The target is a bacterial HEPN domain-containing protein.

Target sequence: MKAEIRTLIAYRLERANEALAEANLLLECGFANTAVSRLYYSCFYAVSALLLAKGFSSAKHSGIRSLFHQHFVKTGVIKANSGRLYDRFFDNRQRGDYQDLVRFDPNDVLAWHIEAKQFVETIETLVQEELKRPE

Starting binder sequence: DLEKLLQRFFDLKELIKEKAMQRALKNHGDEEEDDSSFDKNVIKRSKKNLGELEKFLERLKKEGDDSFKGEVEMIEKMIAQMKEDLEKFE

Predicted complex (target, then binder):
């Protein structure tokens, strides 16, 4: 694996953890809708890093979602619950873009932060396993 | 309002981070003029957003309520990181 690709993978994992911290700040400020967007990006960057470690990428958010399900969820590498979690964040990101029409309950978003953190940790483990494989 | 300013901050951050990553993978000397126009627009919007955030934080500090001290410090840290990121495009 090229050094530039390893750097991109590390960068995306860094973005994932950074987005989790940003979501926590937004929740502390009372900005649940904005926090939901950051929770989506945390999972998105983690999945993007995992896919890149397997040689997959897409310029589209929907492409990343499809590749994630095809290679990790449908295969059983990642539990179906985690696939549903990703889809929930994917859908809620779009709903959050209409802030005047949709307001998320802060207590729900606090629970989603815990789930997103666990999701990112799971993905990080899979990425590290992939980076240790002989080329 | 602060939530809208932060939402805009994160939108601009995603644009800047994506562009910085693309430049790290490609030779910077080969970038197109369209990329230059994108950079100027994003940089201008980002500097405006950062200025508005800084003014808001100054007002919040004048209220003297230490209950938001942790949040203010984190936002200031985010602003500093964004300024550093913007320097990569200048």
């Amino acid at each position: 694996m090229k050094a530039e690709i390893r750097t991109l993978i590390a960068y995306r994992l860094e973005r994932a953890n950074e987005a989790l911290a940003e979501a926590n700040l937004l929740l502390e400020c009372g900005f649940a809708n904005t926090a939901v967007s950051r929770l989506y990006y945390s999972c998105f960057y983690a999945v993007s890093a995992l896919l890149l470690a397997k040689g997959f990428s897409s310029a589209k958010h929907s492409g990343i979602r499809s590749l994630f399900h095809q290679h990790f969820v449908k295969t059983g590498v990642i539990k179906a619950n985690s696939g549903r979690l990703y889809d929930r964040f994917f859908d809620n990101r779009q709903r959050g873009d209409y802030q005047d029409l949709v307001r998320f309950d802060p207590n729900d978003v606090l629970a989603w932060h815990i789930e997103a953190k666990q999701f990112v940790e799971t993905i990080e483990t899979l990425v590290q396993e992939e980076l240790k494989r002989p080329e | 309002d602060l939530e809208k300013l932060l939402q805009r901050f994160f939108d601009l951050k995603e644009l800047i981070k994506e562009k910085a990553m693309q430049r790290a993978l490609k030779n910077h000397g080969d970038e197109e003029e369209d990329d230059s126009s994108f950079d100027k627009n994003v940089i201008k919007r980002s500097k405006k957003n950062l200025g508005e955030l800084e003014k808001f934080l100054e007002r919040l500090k004048k209220e003297g309520d230490d209950s938001f001290k942790g949040e203010v410090e984190m936002i200031e840290k985010m602003i500093a990181q964004m300024k550093e990121d913007l320097e990569k495009f200048e």

All structures and binding effects here are computed predictions that only experiments could confirm.

## Candidate 1: E14->F

The binder's E14, on helix 1, forms a salt bridge with target R38, lies against Y41 and Y45, and hydrogen-bonds to Y45. With E14->F, predicted affinity falls, and the starting design remains the running best. The phenylalanine rests on target Y41, F44 and Y45, but makes neither polar bond. Extra aromatic contact apparently cannot replace a carboxylate here.

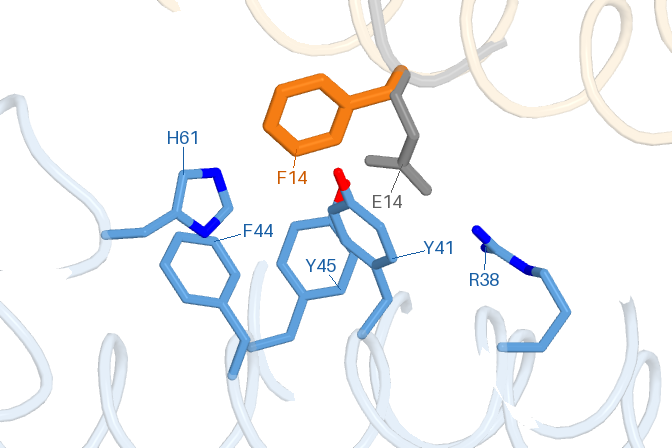
E14->F beside target R38, Y41, F44 and Y45, with the old side chain gray, the new one orange and target residues blue. These views use one predicted model apiece and draw its polar contacts as dashes; the description keeps to bonds found in a majority of the models.

## Candidate 2: F10->V and E14->D

F10->V shrinks a helix 1 residue that covers target E22, L26 and R38, while E14->D shortens the acid paired with R38. Together they are predicted to destabilize the complex severely. V10 reaches only R38, and binder K13 loses its salt bridge to target E18. D14 still bonds to target R38 and Y45 and adds R15, so the missing ring is the likelier cause, though neither mutation is isolated.

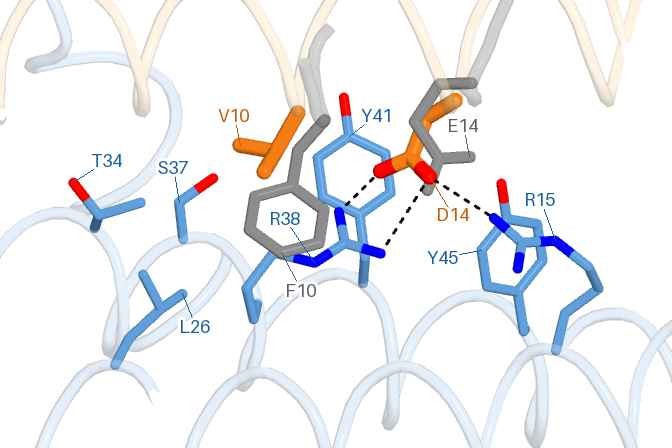
F10->V and E14->D near target R15, L26, R38 and Y45.

## Candidate 3: E3->D and E14->D

Binder E3 touches target F31 and hydrogen-bonds to T34. E3->D shortens it, and E14->D does the same to the partner of target R38 and Y45. Predicted affinity holds about level, and neither is kept. D3 trades F31 for a salt bridge to target R103 and still bonds to T34, while D14 pairs with R15 and R38. Retaining the charges may be what makes the shorter side chains tolerable.

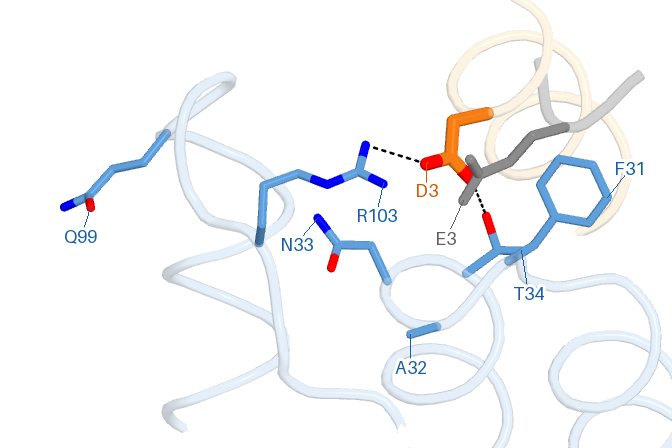
E3->D with target F31, T34 and R103.

## Candidate 4: E71->T

On the binder's helix 3, E71 lies against target L25, E28 and C29, its charge close to that of E28. E71->T leaves predicted affinity essentially unchanged and is set aside. The threonine only grazes target C29 and F31. Relief from repulsion may offset the lost contact, or the position may simply contribute little.

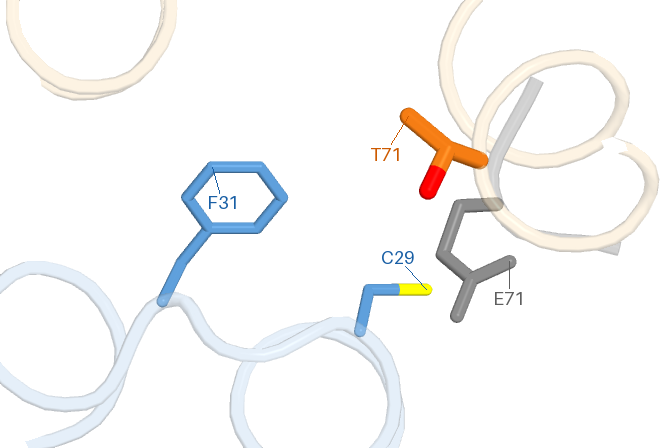
E71->T near target C29 and F31, with the old binder overlaid on the new pose.

## Candidate 5: E71->F

E71->F puts an aromatic ring in place of the same acid beside target L25, E28 and C29. The complex is predicted to be about as stable as before, so E71 stays. F71 settles on target L26, C29 and F31, but the binder shifts and its K13 loses the salt bridge to target E18. Gains in one place may cancel losses in another.

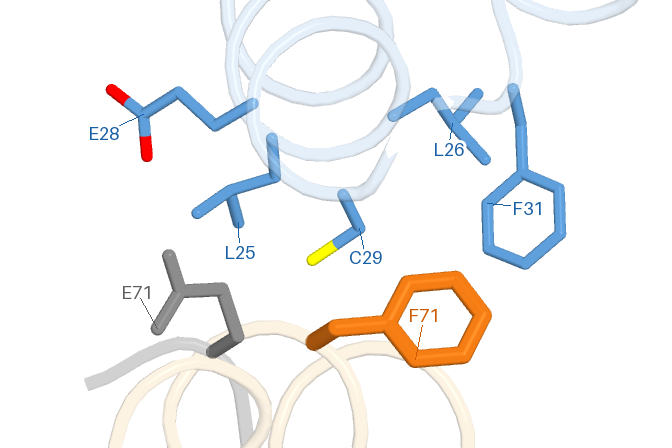
E71->F among target L25, L26, E28, C29 and F31.

## Candidate 6: L2->R and K13->G

L2->R changes a binder residue resting on target F31. K13->G removes a lysine that forms salt bridges with target E18 and E22, although it also sits near the positive R38. Predicted affinity falls. R2 still touches F31, whereas G13 makes no lasting contact. The lost bridges and glycine's poor helix propensity are plausible causes, but the arginine could contribute too.

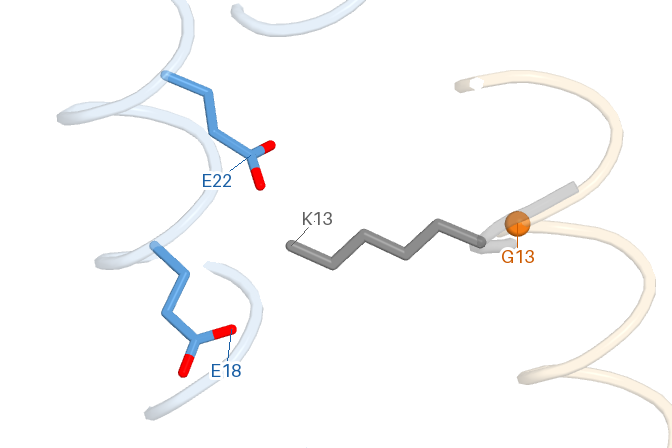
K13->G opposite target E18 and E22.

## Candidate 7: L6->V and F10->M

Binder L6 sits against target L26 and F31, and F10 against E22, L26 and R38. The combination of L6->V and F10->M is predicted to destabilize the complex. V6 merely brushes the target, M10 keeps E22 and R38 but leaves L26, and binder K13 again parts from target E18. Thinner hydrophobic cover over L26 and F31 probably matters, though the cost cannot be divided between the mutations.

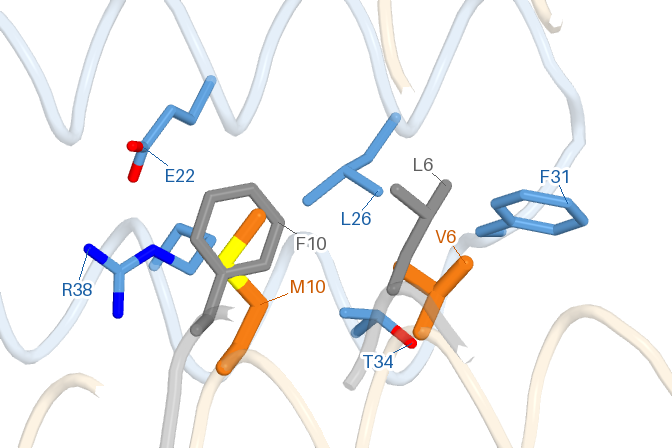
L6->V and F10->M facing target E22, L26, F31, T34 and R38.

## Candidate 8: Q7->N and M21->V

Q7->N shortens a helix 1 residue hydrogen-bonded to target Q99, and M21->V shortens one touching target L8 and R12. Predicted affinity hardly moves, and the starting design stays the running best. N7 bonds to target T34 instead, while V21 contacts L8 and Y11. Each seems to exchange one contact for a comparable one.

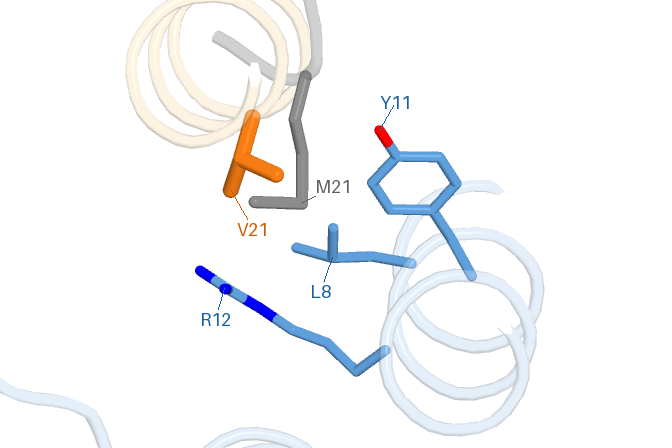
M21->V beside target L8, Y11 and R12.

## Candidate 9: M78->F

M78, on the binder's helix 3, touches target L25. With M78->F, predicted affinity rises, and this candidate becomes the running best. The ring spans both L25 and L26 of the target. A broad, rigid side chain likely covers these leucines better than methionine does, and the gain comes despite binder E3 losing its hydrogen bond to target T34.

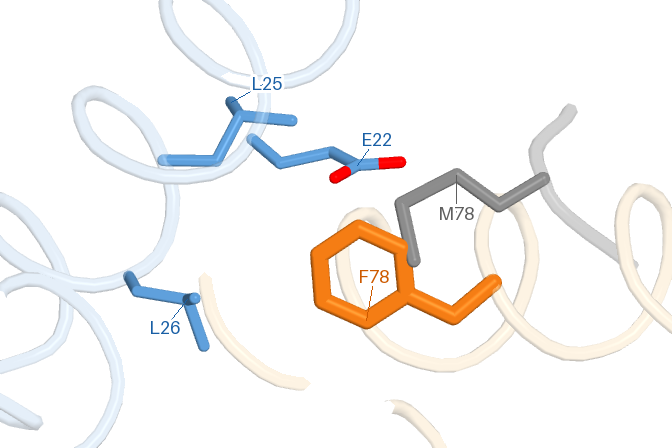
M78->F against target E22, L25 and L26.

## Candidate 10: L2->W and E14->D

L2->W enlarges the binder residue on target F31, and E14->D shortens the acid that engages R38, Y41 and Y45. The pair is predicted to destabilize the complex relative to candidate 9. W2 finds no partner beyond F31, D14 keeps its polar bonds and adds target R15, and binder F78 slips off target L25. That slip may explain the loss, but which mutation causes it is unclear.

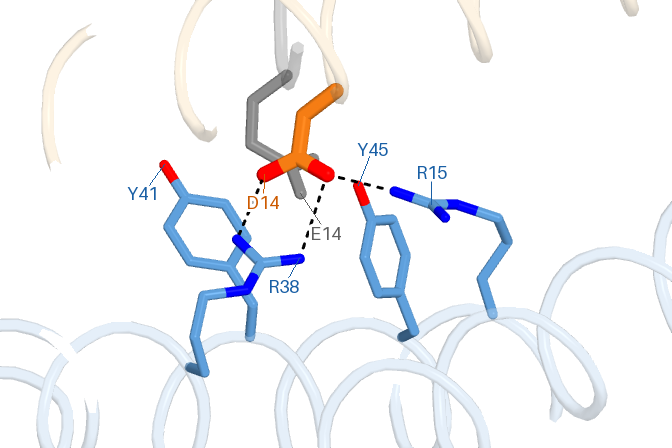
E14->D with target R15, R38, Y41 and Y45.

## Candidate 11: K17->E and S67->K

Binder K17, on helix 1, lies against target R15, placing two positive charges together. K17->E reverses its charge, while S67->K changes a loop residue with no persistent target contact. These mutations are predicted to stabilize the complex, and both join F78 in the running best. E17 forms a salt bridge with R15 and hydrogen-bonds to target Y11, whereas K67 stays clear of the target. Removing the repulsion is the likely explanation, although neither mutation is tested alone.

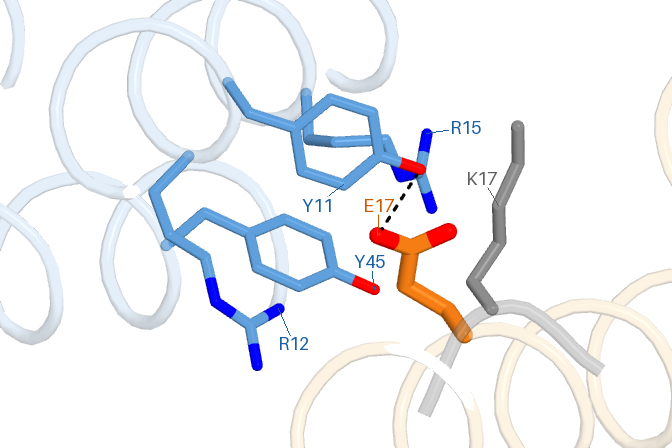
K17->E near target Y11, R12, R15 and Y45.

## Candidate 12: E14->D

Here E14->D appears on its own, at the binder position that engages target R38, Y41 and Y45. Predicted affinity stays about the same, and E14 is retained. D14 preserves the R38 salt bridge and the Y45 hydrogen bond, suggesting that the carboxylate matters more than its reach. This also points toward the other mutations as the trouble in candidates 2 and 10, though those have different backgrounds.

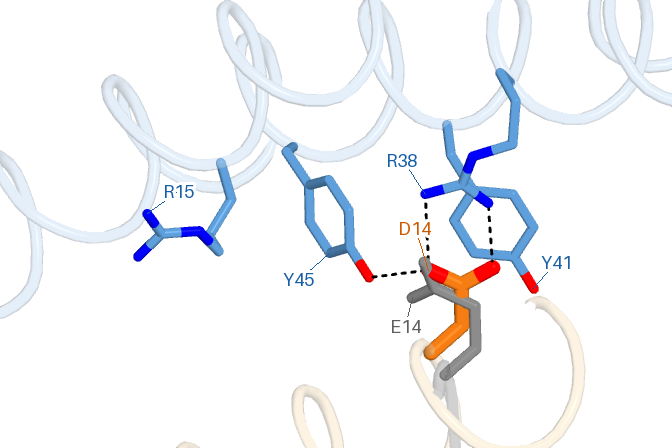
E14->D amid target R15, R38, Y41 and Y45.

## Candidate 13: E71->M

In the running best, binder E71 touches target C29. E71->M makes it hydrophobic, and predicted affinity falls. M71 reaches target L26, C29 and F31, but the pose moves, separating binder F10 from target E22 and binder K13 from target E18. That disruption may be responsible. However, phenylalanine also shifts the pose in candidate 5 without a predicted penalty, so the contacts are only a partial explanation.

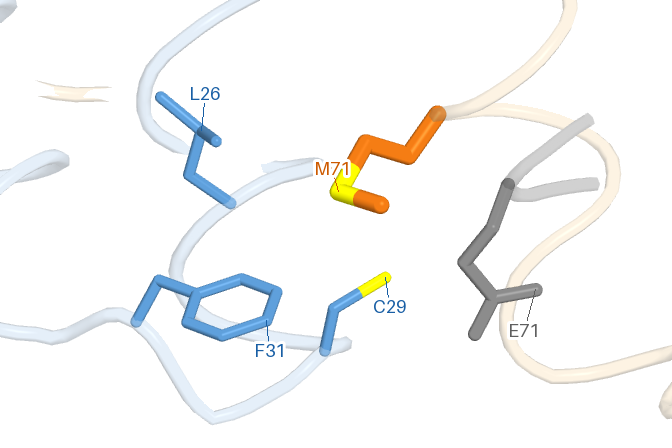
E71->M near target L26, C29 and F31, with the old binder superimposed on the new pose.

## Candidate 14: A24->E

A24->E adds an acid on the binder's helix 1, where alanine touches target L8. The predicted stability of the complex barely changes, and A24 stays. E24 still contacts L8 and finds no charged partner. Binder E17 loses its salt bridge to target R15, which hints that avoiding repulsion there may count for more than the bridge itself.

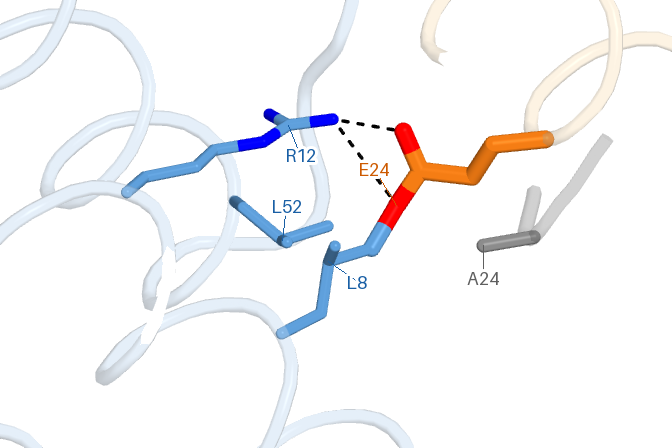
A24->E beside target L8, R12 and L52.

## Candidate 15: F10->K and Q81->N

Binder F10 now covers target E22, L26, T34 and R38, while Q81 on helix 3 only skims target E18 and E22. With F10->K and Q81->N, predicted affinity falls sharply. No reliable binding pose emerges, so new contacts cannot be described. Replacing a central ring with a positive charge near R38 seems the likelier cause, although the two mutations are not separated.

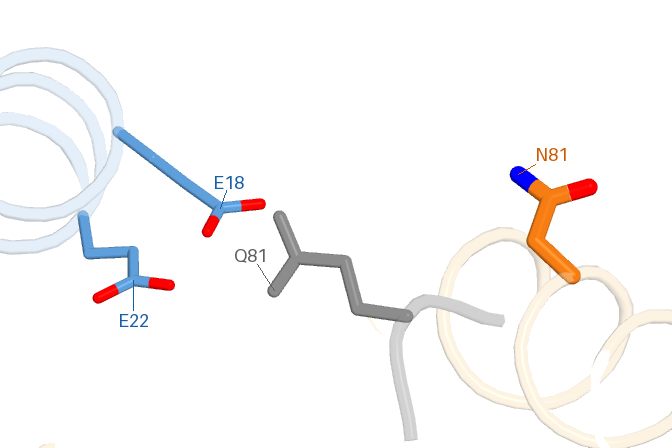
Q81->N near target E18 and E22, with the variant placed on the earlier design's pose.

## Candidate 16: F89->V

F89, at the end of the binder's helix 3, has no regular contact with the target. F89->V has no appreciable effect on predicted affinity and is not adopted. Valine makes no lasting contact either, which fits a position outside the interface.

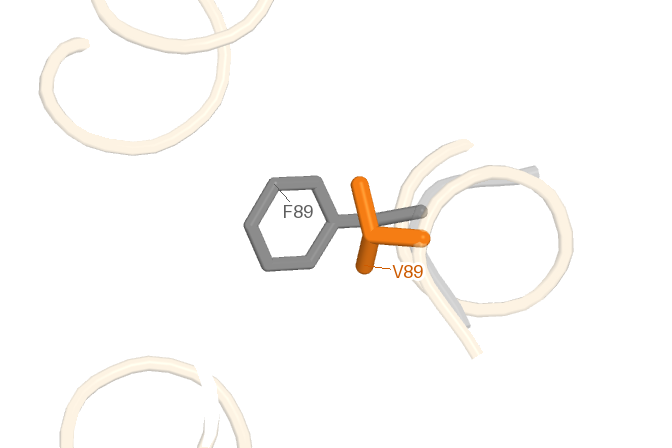
F89->V, with no target residue close enough to draw.

## Candidate 17: R59->A

R59->A removes a charge from the binder's helix 2, at a position that does not steadily touch the target. Predicted affinity is much the same, so the running best stands. A59 also stays off the target, presumably leaving the interface undisturbed.

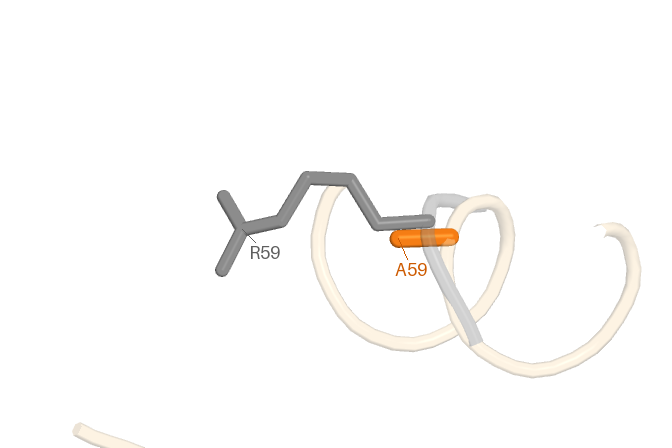
R59->A, with no target residue near enough to show.

## Candidate 18: E17->D

Binder E17 lies against target Y11 and R15, hydrogen-bonding to the first and forming a salt bridge with the second. E17->D is predicted neither to stabilize nor to destabilize the complex appreciably, and E17 is kept. D17 holds both bonds and adds a hydrogen bond to target Y45. Either acid appears to suit this spot.

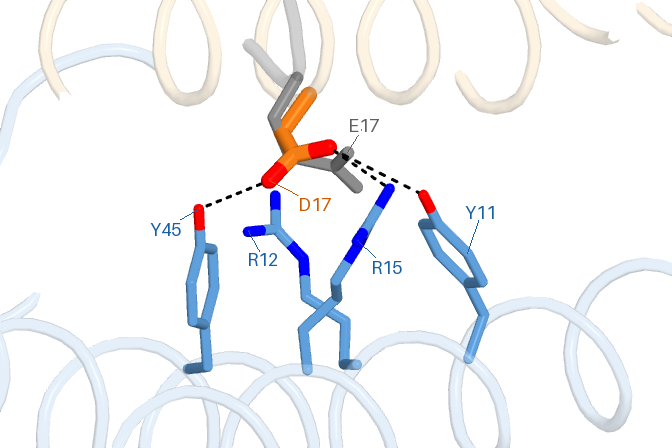
E17->D among target Y11, R12, R15 and Y45.

## Candidate 19: E14->D and E18->D

E14->D shortens the partner of target R38 and Y45, and E18->D shortens a binder residue hydrogen-bonded to target H61. Predicted affinity remains level, and neither is carried forward. D14 keeps its polar bonds. D18 leaves H61 and only grazes target R12, which gains a salt bridge from binder E17. The H61 bond may be minor, or the new bridge may compensate.

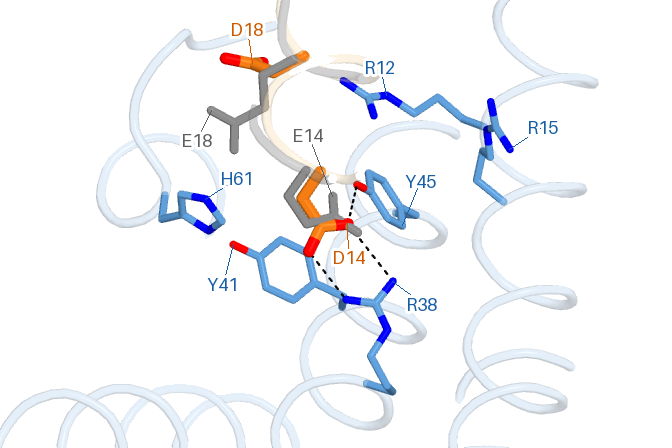
E14->D and E18->D with target R12, R15, R38, Y45 and H61.

## The final design and what the target favors

The best design overall is candidate 11, which carries K17->E, S67->K and M78->F. Its interface is modelled with confidence, and its predicted affinity exceeds that of the starting design.

Final binder sequence: DLEKLLQRFFDLKELIEEKAMQRALKNHGDEEEDDSSFDKNVIKRSKKNLGELEKFLERLKKEGDDKFKGEVEMIEKFIAQMKEDLEKFE

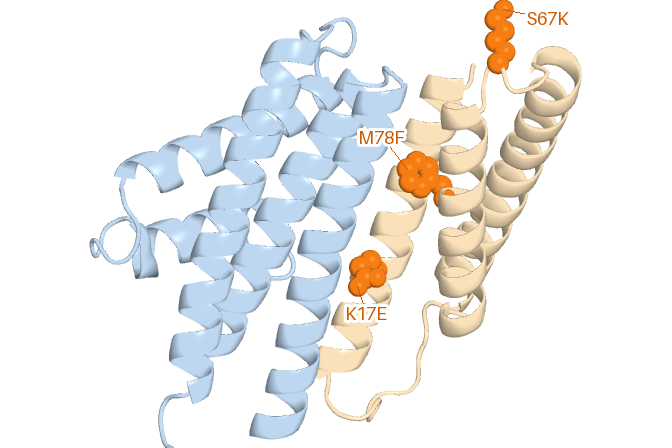
The whole final complex, with the target pale blue, the binder pale orange and side chains that differ from the start as orange spheres.

The predictions favor hydrophobic cover over target L25, L26 and F31, supplied by the binder's helices 1 and 3. Phenylalanine at binder position 78 is the one gain traceable to a single mutation. F10, lying across target E22, L26, T34 and R38, also looks central: every candidate that replaces it loses predicted affinity, although each carries a second mutation. Binder L2, L6 and M74 complete this patch.

Beside it, the predictions favor matched charges along helix 1. Binder position 14 wants an acid for target R38 and Y45, and position 17 appears to want one for R15 and Y11, with glutamate or aspartate serving at either. Lysine at 13 complements target E18 and E22.

The predictions argue against trading the acid at binder position 14 for a ring, and probably against shrinking 6 or 10, placing glycine at 13, or putting a positive charge at 10 or 17. Hydrophobic side chains at 71 shift the pose without predicted benefit, and the mutations at 59 and 89, away from the target, make little difference.